Designing a minibinder against very short patch repair endonuclease

Target, very short patch repair endonuclease: MADKISRDARSANMAKIRSTNTKPEIAVRRMLHAAGYRFRVHRKDLPGKPDIVFPSRMAIVQVHGCFWHRHPDPDCKDAAMPKSRLEYWVPKLARNVERDTESTEALEALGWRVMVVWDCETRRPAEVLERLQEFLGPSGPATSEHPPTT

Starting minibinder: MKIKDLSLEEGLIKMAEILKPSFGFRRWAVMYADPYETLMDGDEDAEMIDKKFLEELRDELVEDLETDPEYGFTEEQIKEIKEFANAFIESQ

Folding the sequences together gives this model.
């Protein structure tokens, strides 16, 4: 079975498996858009390349996978550590948390406010939206304050 | 088209799509996919991933799916996940 697929083809297929896990980010963007917020996505020029950026509000919303970024909520079953092979998992997940901490600190030093939405929280969308609106402030009318660069 | 009629990699992708809730499910997908990608990319950690590693991972994931109603998988779906995990392990 493995002999019939090149190494490059297997890597591309595995990337597709991981891409099926971006649904919580899309859900957060959809609820923000429906609520009247405007934002930019995936700013590569900022520390941590944040997911959702509100330049006029100096605010950033990051959407974190609970397992991959170690959601610290003790009630989150998605953040549970694997039961075996901790010598593989602990260092890998710890590096992610360290990068997240460094990125958040760097963004805050630049004047950004940063909020994290965890994947598991998107199961309660009304509750997530309420917290997002509290963080961002009221949505405004659609305006061209930041016209498209295209 | 049934999952058994797909290649292993296509089957894993379809399993993730079929069993994706828009919720919580990400632990399963990341825990399973990450060691496979590490093996295929040849990262430094790849030598830690042997067949027994993958068997232990399969057992933990299946146990989670069988004992946690929050995931919401049926017995048939769990059986299909186990069968595809076994096929993946045998291909290694």
């Amino acid at each position: 079975m493995a002999d019939k697929i090149s190494r490059d083809a297997r890597s591309a297929n595995m990337a597709k498996i991981r891409s099926t896990n971006t649904k919580p980010e899309i859900a957060v963007r959809r609820m923000l858009h429906a609520a009247g917020y405007r934002f930019r996505v995936h700013r590569k020029d900022l520390p941590g390349k944040p997911d959702i950026v509100f330049p006029s509000r100096m605010a950033i919303v990051q959407v974190h996978g609970c397992f991959w970024h170690r959601h610290p909520d003790p009630d989150c079953k998605d953040a549970a550590m694997p039961k075996s092979r901790l010598e593989y998992w602990v260092p890998k997940l710890a590096r992610n948390v360290e990068r997240d901490t460094e990125s958040t600190e760097a963004l805050e030093a630049l004047g950004w406010r940063v909020m994290v939405v965890w994947d598991c929280e998107t199961r309660r969308p009304a509750e997530v939206l309420e917290r997002l609106q509290e963080f961002l402030g009221p949505s405004g009318p659609a305006t061209s304050e930041h016209p498209p660069t295209t | 088209m049934k999952i058994k009629d797909l290649s292993l990699e296509e089957g894993l992708i379809k399993m993730a799509e079929i069993l994706k809730p828009s919720f919580g499910f990400r632990r399963w997908a990341v825990m399973y996919a990450d060691p496979y990608e590490t093996l295929m990319d040849g990262d430094e950690d790849a030598e830690m991933i042997d067949k027994k590693f993958l068997e232990e991972l399969r057992d933990e994931l299946v146990e989670d799916l069988e004992t946690d109603p929050e995931y919401g998988f049926t017995e048939e779906q769990i059986k299909e996940i186990k069968e595809f995990a076994n096929a993946f392990i045998e291909s290694q």

All structures and outcomes here were computed, and none was measured in a binding experiment.

1. F23L/L39V/D45E was predicted to bind far more weakly than the starting design, the first baseline. Binder Phe23 had rested against target Thr122 and Arg123, and binder Asp45 against target Tyr88, while binder Leu39 had no consistent partner. The new design could not be placed reliably on the target, so the loss could not be traced to any one change.

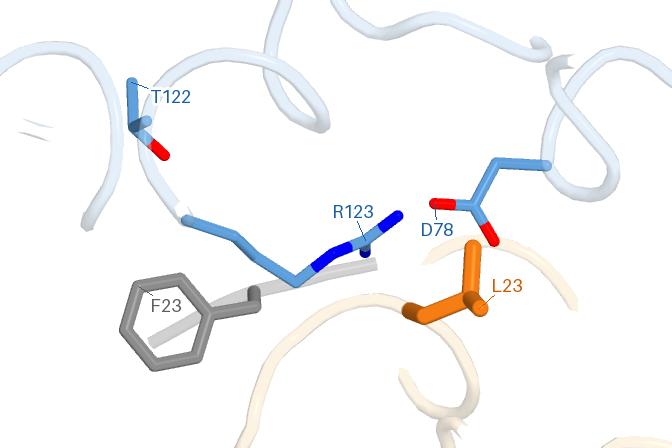
F23L beside target Asp78, Thr122 and Arg123, with the variant overlaid on the earlier pose, the old side chain in gray, the new in orange and target residues in blue. In every panel, a dashed line is a polar contact in that particular model; the text follows the consensus of the predictions, so the two can differ.

2. With E56D, the design was predicted to bind much worse than the baseline. In the binder's fourth helix, the shorter Asp56 kept the salt bridge to target Arg85 and also met target Ser84. The contacts did not explain so large a loss.

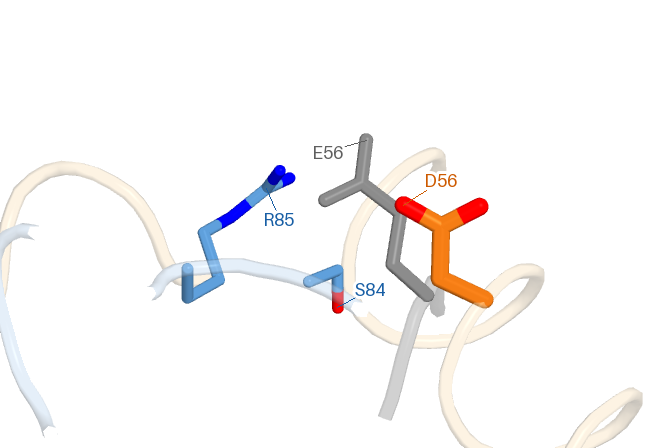
E56D with target Ser84 and Arg85.

3. F23P/T38A/N86D was predicted to bind better and became the baseline. Binder Pro23 only grazed target Asp78 and Arg123, Ala38 gave up the threonine's hydrogen bond to target Tyr88, and position 86 stayed off the interface. However, the backbone of binder Gly24 gained a hydrogen bond to target Asp78, and binder Glu9 reached target Ile5 and Met14. Proline may have settled the loop favorably, though its effect was not isolated.

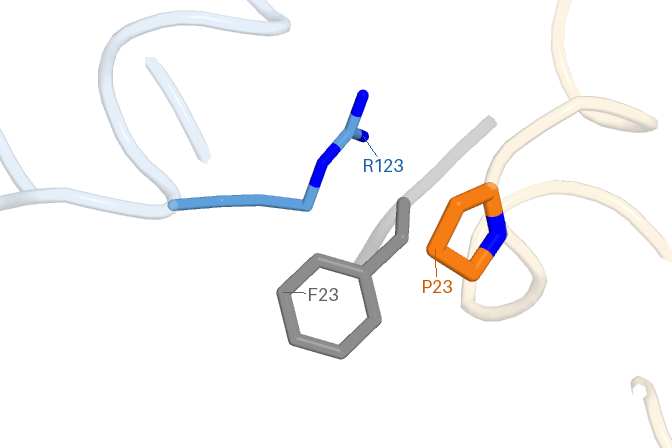
F23P near target Arg123, with the old binder overlaid on the new pose.

4. M31V/A38P/E70D was predicted to bind far worse, and the baseline stood. Binder Met31 had lain against target Phe67, Pro82 and Trp89, whereas Ala38 and Glu70 had only brushed the target. No dependable pose emerged. Valine may have been too short for that hydrophobic patch, or proline may have disrupted the binder's second helix.

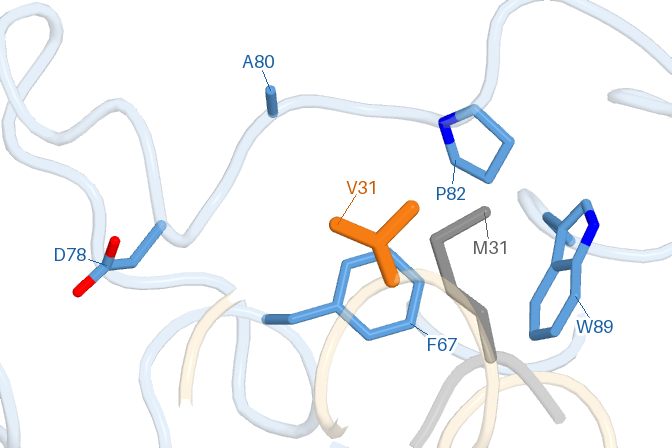
M31V among target Phe67, Asp78, Ala80, Pro82 and Trp89, with the variant overlaid on the earlier pose.

5. P35V gave a design predicted to bind more tightly, and it was carried forward. Binder Val35 leaned on target Trp89, as the proline had. Elsewhere, binder Ala33 met target Met14 and binder Asp45 paired with target Arg95, while binder Asp34 lost a salt bridge to target Arg18. Valine plausibly preserved a compact nonpolar contact while giving the helix the backbone NH that proline lacks.

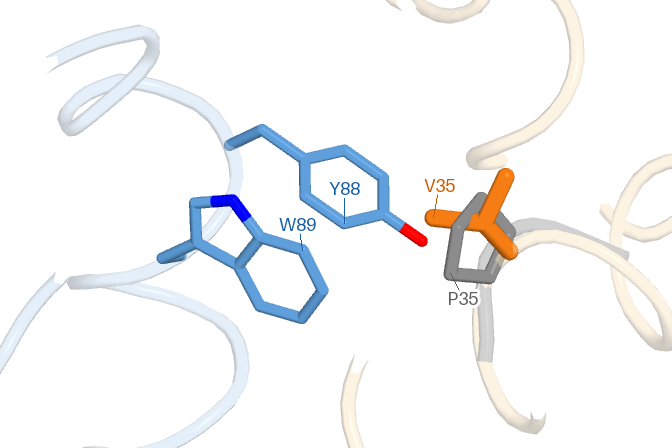
P35V with target Tyr88 and Trp89.

6. The S7M/V35K/L57I design was predicted to bind much more weakly and was dropped. Binder Lys35 lay against target Phe67 instead of Trp89, Ile57 moved into fuller contact with that tryptophan, and position 7 remained uninvolved. The pose shifted, and binder Glu9 lost its hold on target Ile5, Arg10 and Met14. A charge beside aromatic rings was a likely, but unproven, culprit.

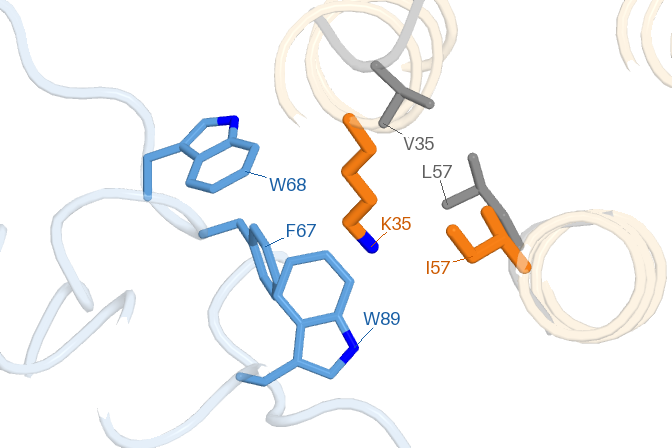
V35K and L57I with target Phe67, Trp68 and Trp89, the old binder overlaid on the new pose.

7. For E17D/K20I/P23D the prediction was tighter binding, making it the new baseline. Binder Asp17 formed a salt bridge to target Lys23, where the glutamate had had no regular partner. Binder Ile20 gave up the lysine's hydrogen bond to the backbone of target Lys16. Binder Asp23 kept the proline's contact with target Arg123 and added salt bridges to it and Lys77, despite the nearby negative charge of target Asp78. Binder Ser22, Phe25 and Arg26 also gained hydrogen bonds involving backbone atoms. Matching the target's positive charges probably helped, although the three changes could not be separated.

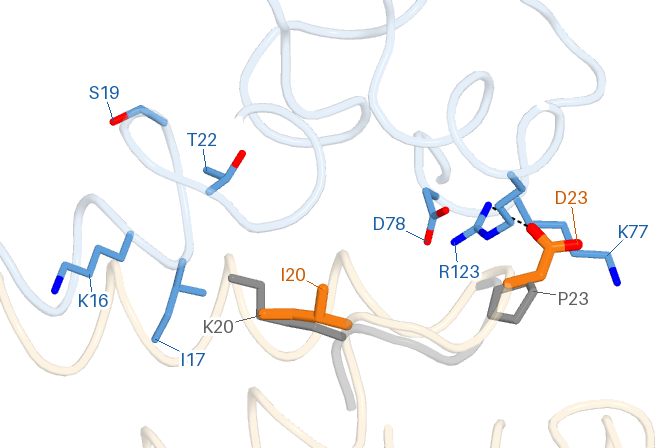
P23D and K20I with target Lys16, Ile17, Ser19, Thr22, Lys77, Asp78 and Arg123.

8. V30I/D41A/E63A was predicted to bind worse, leaving the baseline in place. Binder Ile30 kept the valine's contacts with target Phe67 and Trp68 but not Arg18. The alanines removed binder Asp41's salt bridges to target Arg7 and Arg10, and binder Glu63's to target Lys83. Losing those charge pairs may have mattered more than enlarging the valine.

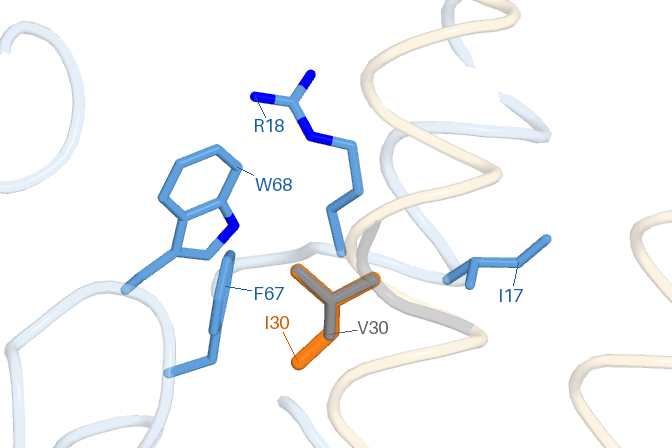
V30I with target Ile17, Arg18, Phe67 and Trp68.

9. R27V alone was predicted to bind far more weakly and was not kept. Binder Arg27 had stretched along target Phe67, Asp78 and Ala80 and hydrogen-bonded to the Ala80 backbone. Valine reached only Phe67, and the backbone hydrogen bonds from binder Ser22 and Phe25 disappeared too. The arginine's length and polar tip apparently helped anchor this whole end of the second helix.

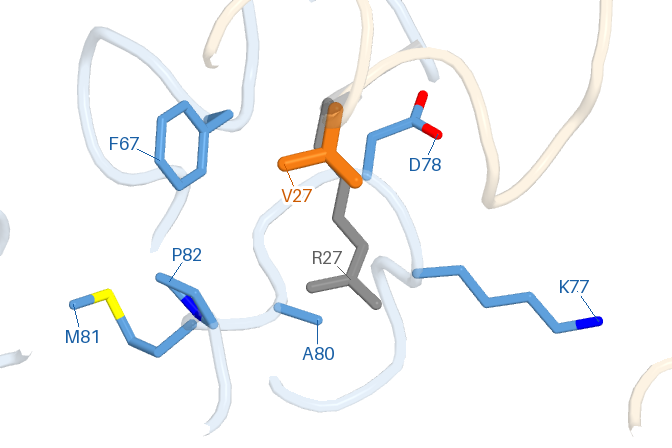
R27V with target Phe67, Lys77, Asp78, Ala80, Met81 and Pro82.

10. F25M/V30S/M48Q was predicted to bind much worse than the baseline, which stayed. Binder Met25 lacked the phenylalanine's backbone hydrogen bond to target Asp78, and binder Gln48 kept target Tyr88 but lost Glu87. Binder Ser30 merely skimmed target Ile17, Arg18 and Phe67 and no longer met Trp68. A small hydroxyl side chain probably covered the aromatic patch poorly, though it was not tested alone.

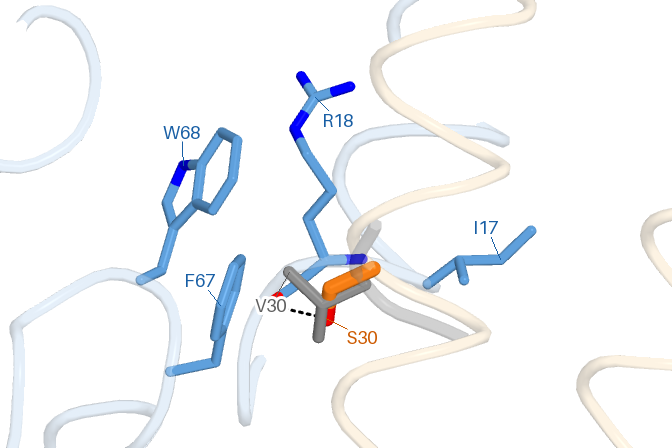
V30S with target Ile17, Arg18, Phe67 and Trp68.

11. Weaker binding was predicted for G11A/D17E/D23N, so it was set aside. Binder position 11 stayed clear of the target, and Glu17 lost the aspartate's salt bridge to target Lys23. Binder Asn23 still touched target Arg123 but, being neutral, formed no salt bridge to it or Lys77. This agreed with design 7 in suggesting that one or both aspartates were useful.

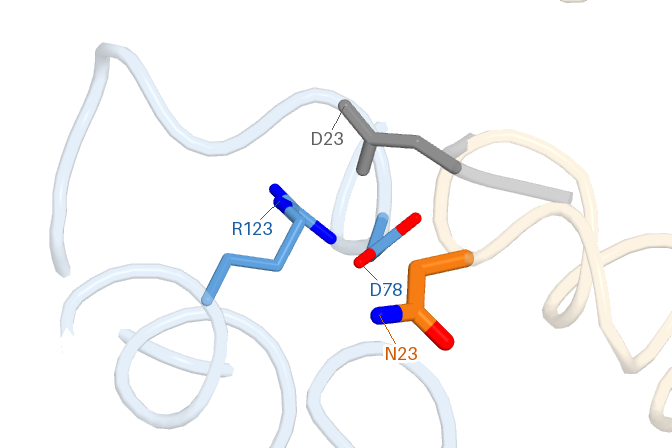
D23N with target Asp78 and Arg123, the old binder overlaid on the new pose.

12. P21E/R26A/V30E was predicted to bind far worse and was discarded. Binder Glu21 lost the proline's faint contact with target Arg123. Binder Ala26 surrendered the arginine's salt bridge to target Asp119 and its hydrogen bonds to target Ile17 and Asp78. Binder Glu30 touched target Phe67 and hydrogen-bonded to the Trp68 backbone, but sat near Asp119. Removing a positive partner from that aspartate while adding a negative neighbor was probably costly.

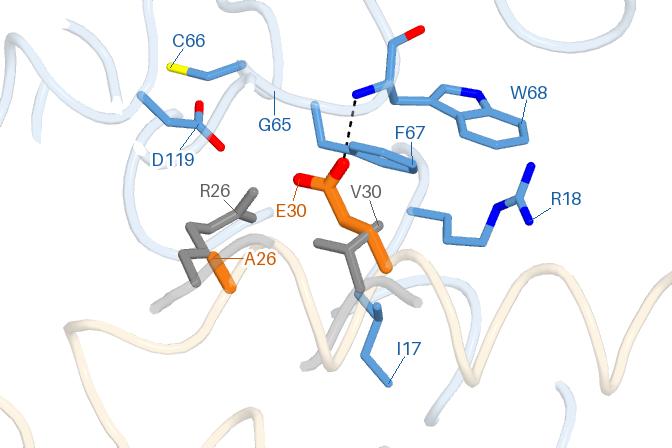
V30E and R26A with target Ile17, Arg18, Gly65, Cys66, Phe67, Trp68 and Asp119.

13. With K14E/D17I/E37D, the design was predicted to bind much more weakly, and the baseline held. Binder Ile17 traded the salt bridge to target Lys23 for packing against target Asn13, Lys16 and Ile17. Binder Asp37 lost the glutamate's contact with target Met14 and salt bridge to Arg18, perhaps for lack of reach. Binder position 14 had no steady partner either way. The pose moved, and the new packing evidently did not compensate.

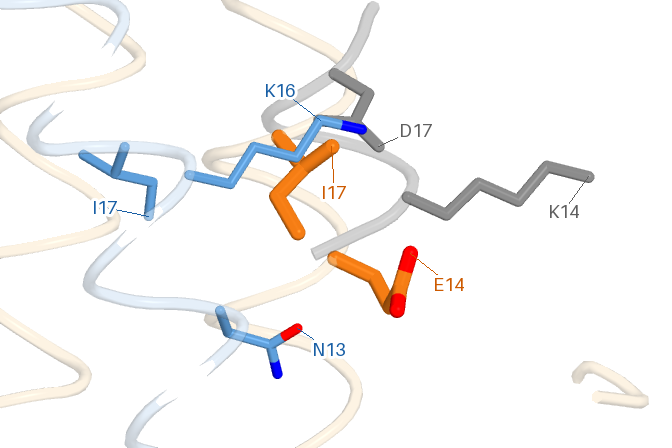
D17I and K14E with target Asn13, Lys16 and Ile17, the old binder overlaid on the new pose.

14. D34Y/M40F/E63M was predicted to bind far worse and was not adopted. Binder Tyr34 still sat among target Trp68, Tyr88, Trp89 and Lys92, but without the aspartate's hydrogen bond to Tyr88 or salt bridge to Lys92. Binder Phe40 met target Arg10 as the methionine had, while Met63 lost the salt bridge to target Lys83. Added hydrophobic bulk seemed a poor exchange for these polar partnerships.

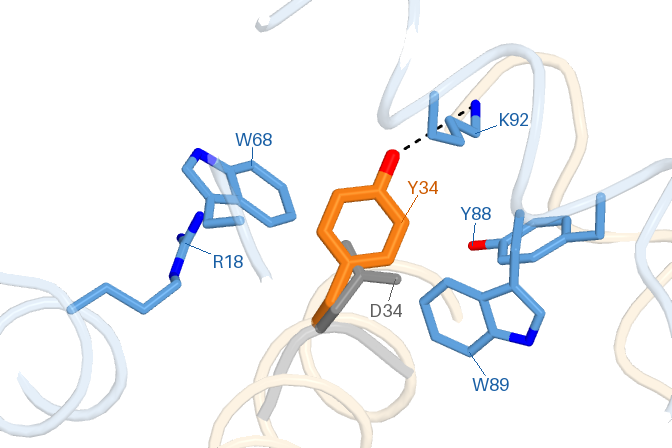
D34Y with target Arg18, Trp68, Tyr88, Trp89 and Lys92.

15. The E9Y design was predicted to bind more weakly, so the baseline was retained. In the binder's first helix, Tyr9 preserved the hydrogen bond to target Asn13 and the contact with Met14, but exchanged Arg10 for Ile5. Farther away, binder Asp17 lost its salt bridge, and binder Ser22 and Arg26 lost hydrogen bonds. The bulky ring may have nudged the helix out of position.

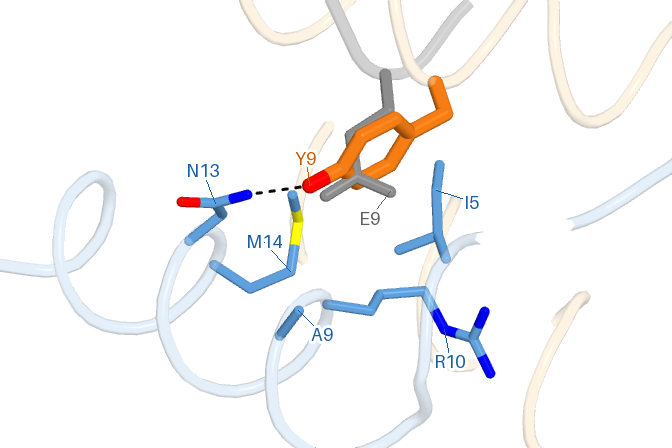
E9Y with target Ile5, Ala9, Arg10, Asn13 and Met14.

16. M48F was predicted to bind about as well as the baseline and did not replace it. Binder Met48, in the third helix, had rested on target Glu87 and Tyr88, whereas phenylalanine only brushed Arg85 and Tyr88. That packing therefore appeared dispensable.

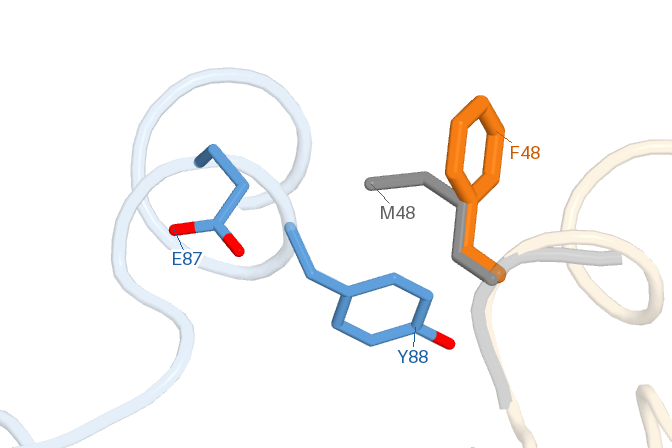
M48F with target Glu87 and Tyr88.

The best overall was design 7, which differed from the start by E17D/K20I/F23D/P35V/T38A/N86D. It was predicted to bind far better than the starting design, with a confidently modelled interface.

Final minibinder: MKIKDLSLEEGLIKMADILIPSDGFRRWAVMYADVYEALMDGDEDAEMIDKKFLEELRDELVEDLETDPEYGFTEEQIKEIKEFADAFIESQ

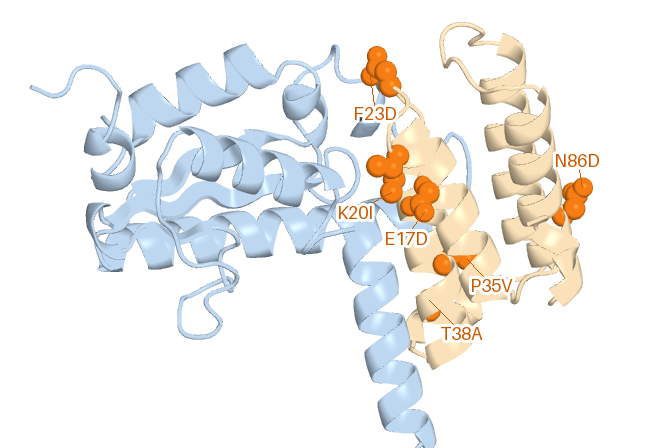
The whole final complex, with the target in pale blue, the binder in pale orange and side chains that differ from the start as orange spheres.

The predictions favored a binder whose second helix laid nonpolar side chains, Val30, Met31 and Val35, over target Phe67, Trp68 and Trp89, with binder Phe53 against target Tyr88 and Trp89. That helix also used long, positive side chains: Arg27 reaching the target Ala80 backbone and Arg26 pairing with target Asp119. Around this core, they favored binder acids facing the target's basic residues: Asp17 to Lys23, Asp23 to Lys77 and Arg123, Asp34 to Lys92, Glu37 to Arg18, Asp41 to Arg7 and Arg10, Glu56 to Arg85, and Glu63 to Lys83.

Single changes gave the clearest guidance on the binder, favoring valine over proline at 35, arginine over valine at 27, glutamate over aspartate at 56 and glutamate over tyrosine at 9, while 48 tolerated phenylalanine. Less certainly, since these changes came in groups, the predictions argued against polar or charged residues at 30 and 35, shortening Met31, truncating Arg26, adding proline to the second helix, and neutralizing or resizing the paired acids.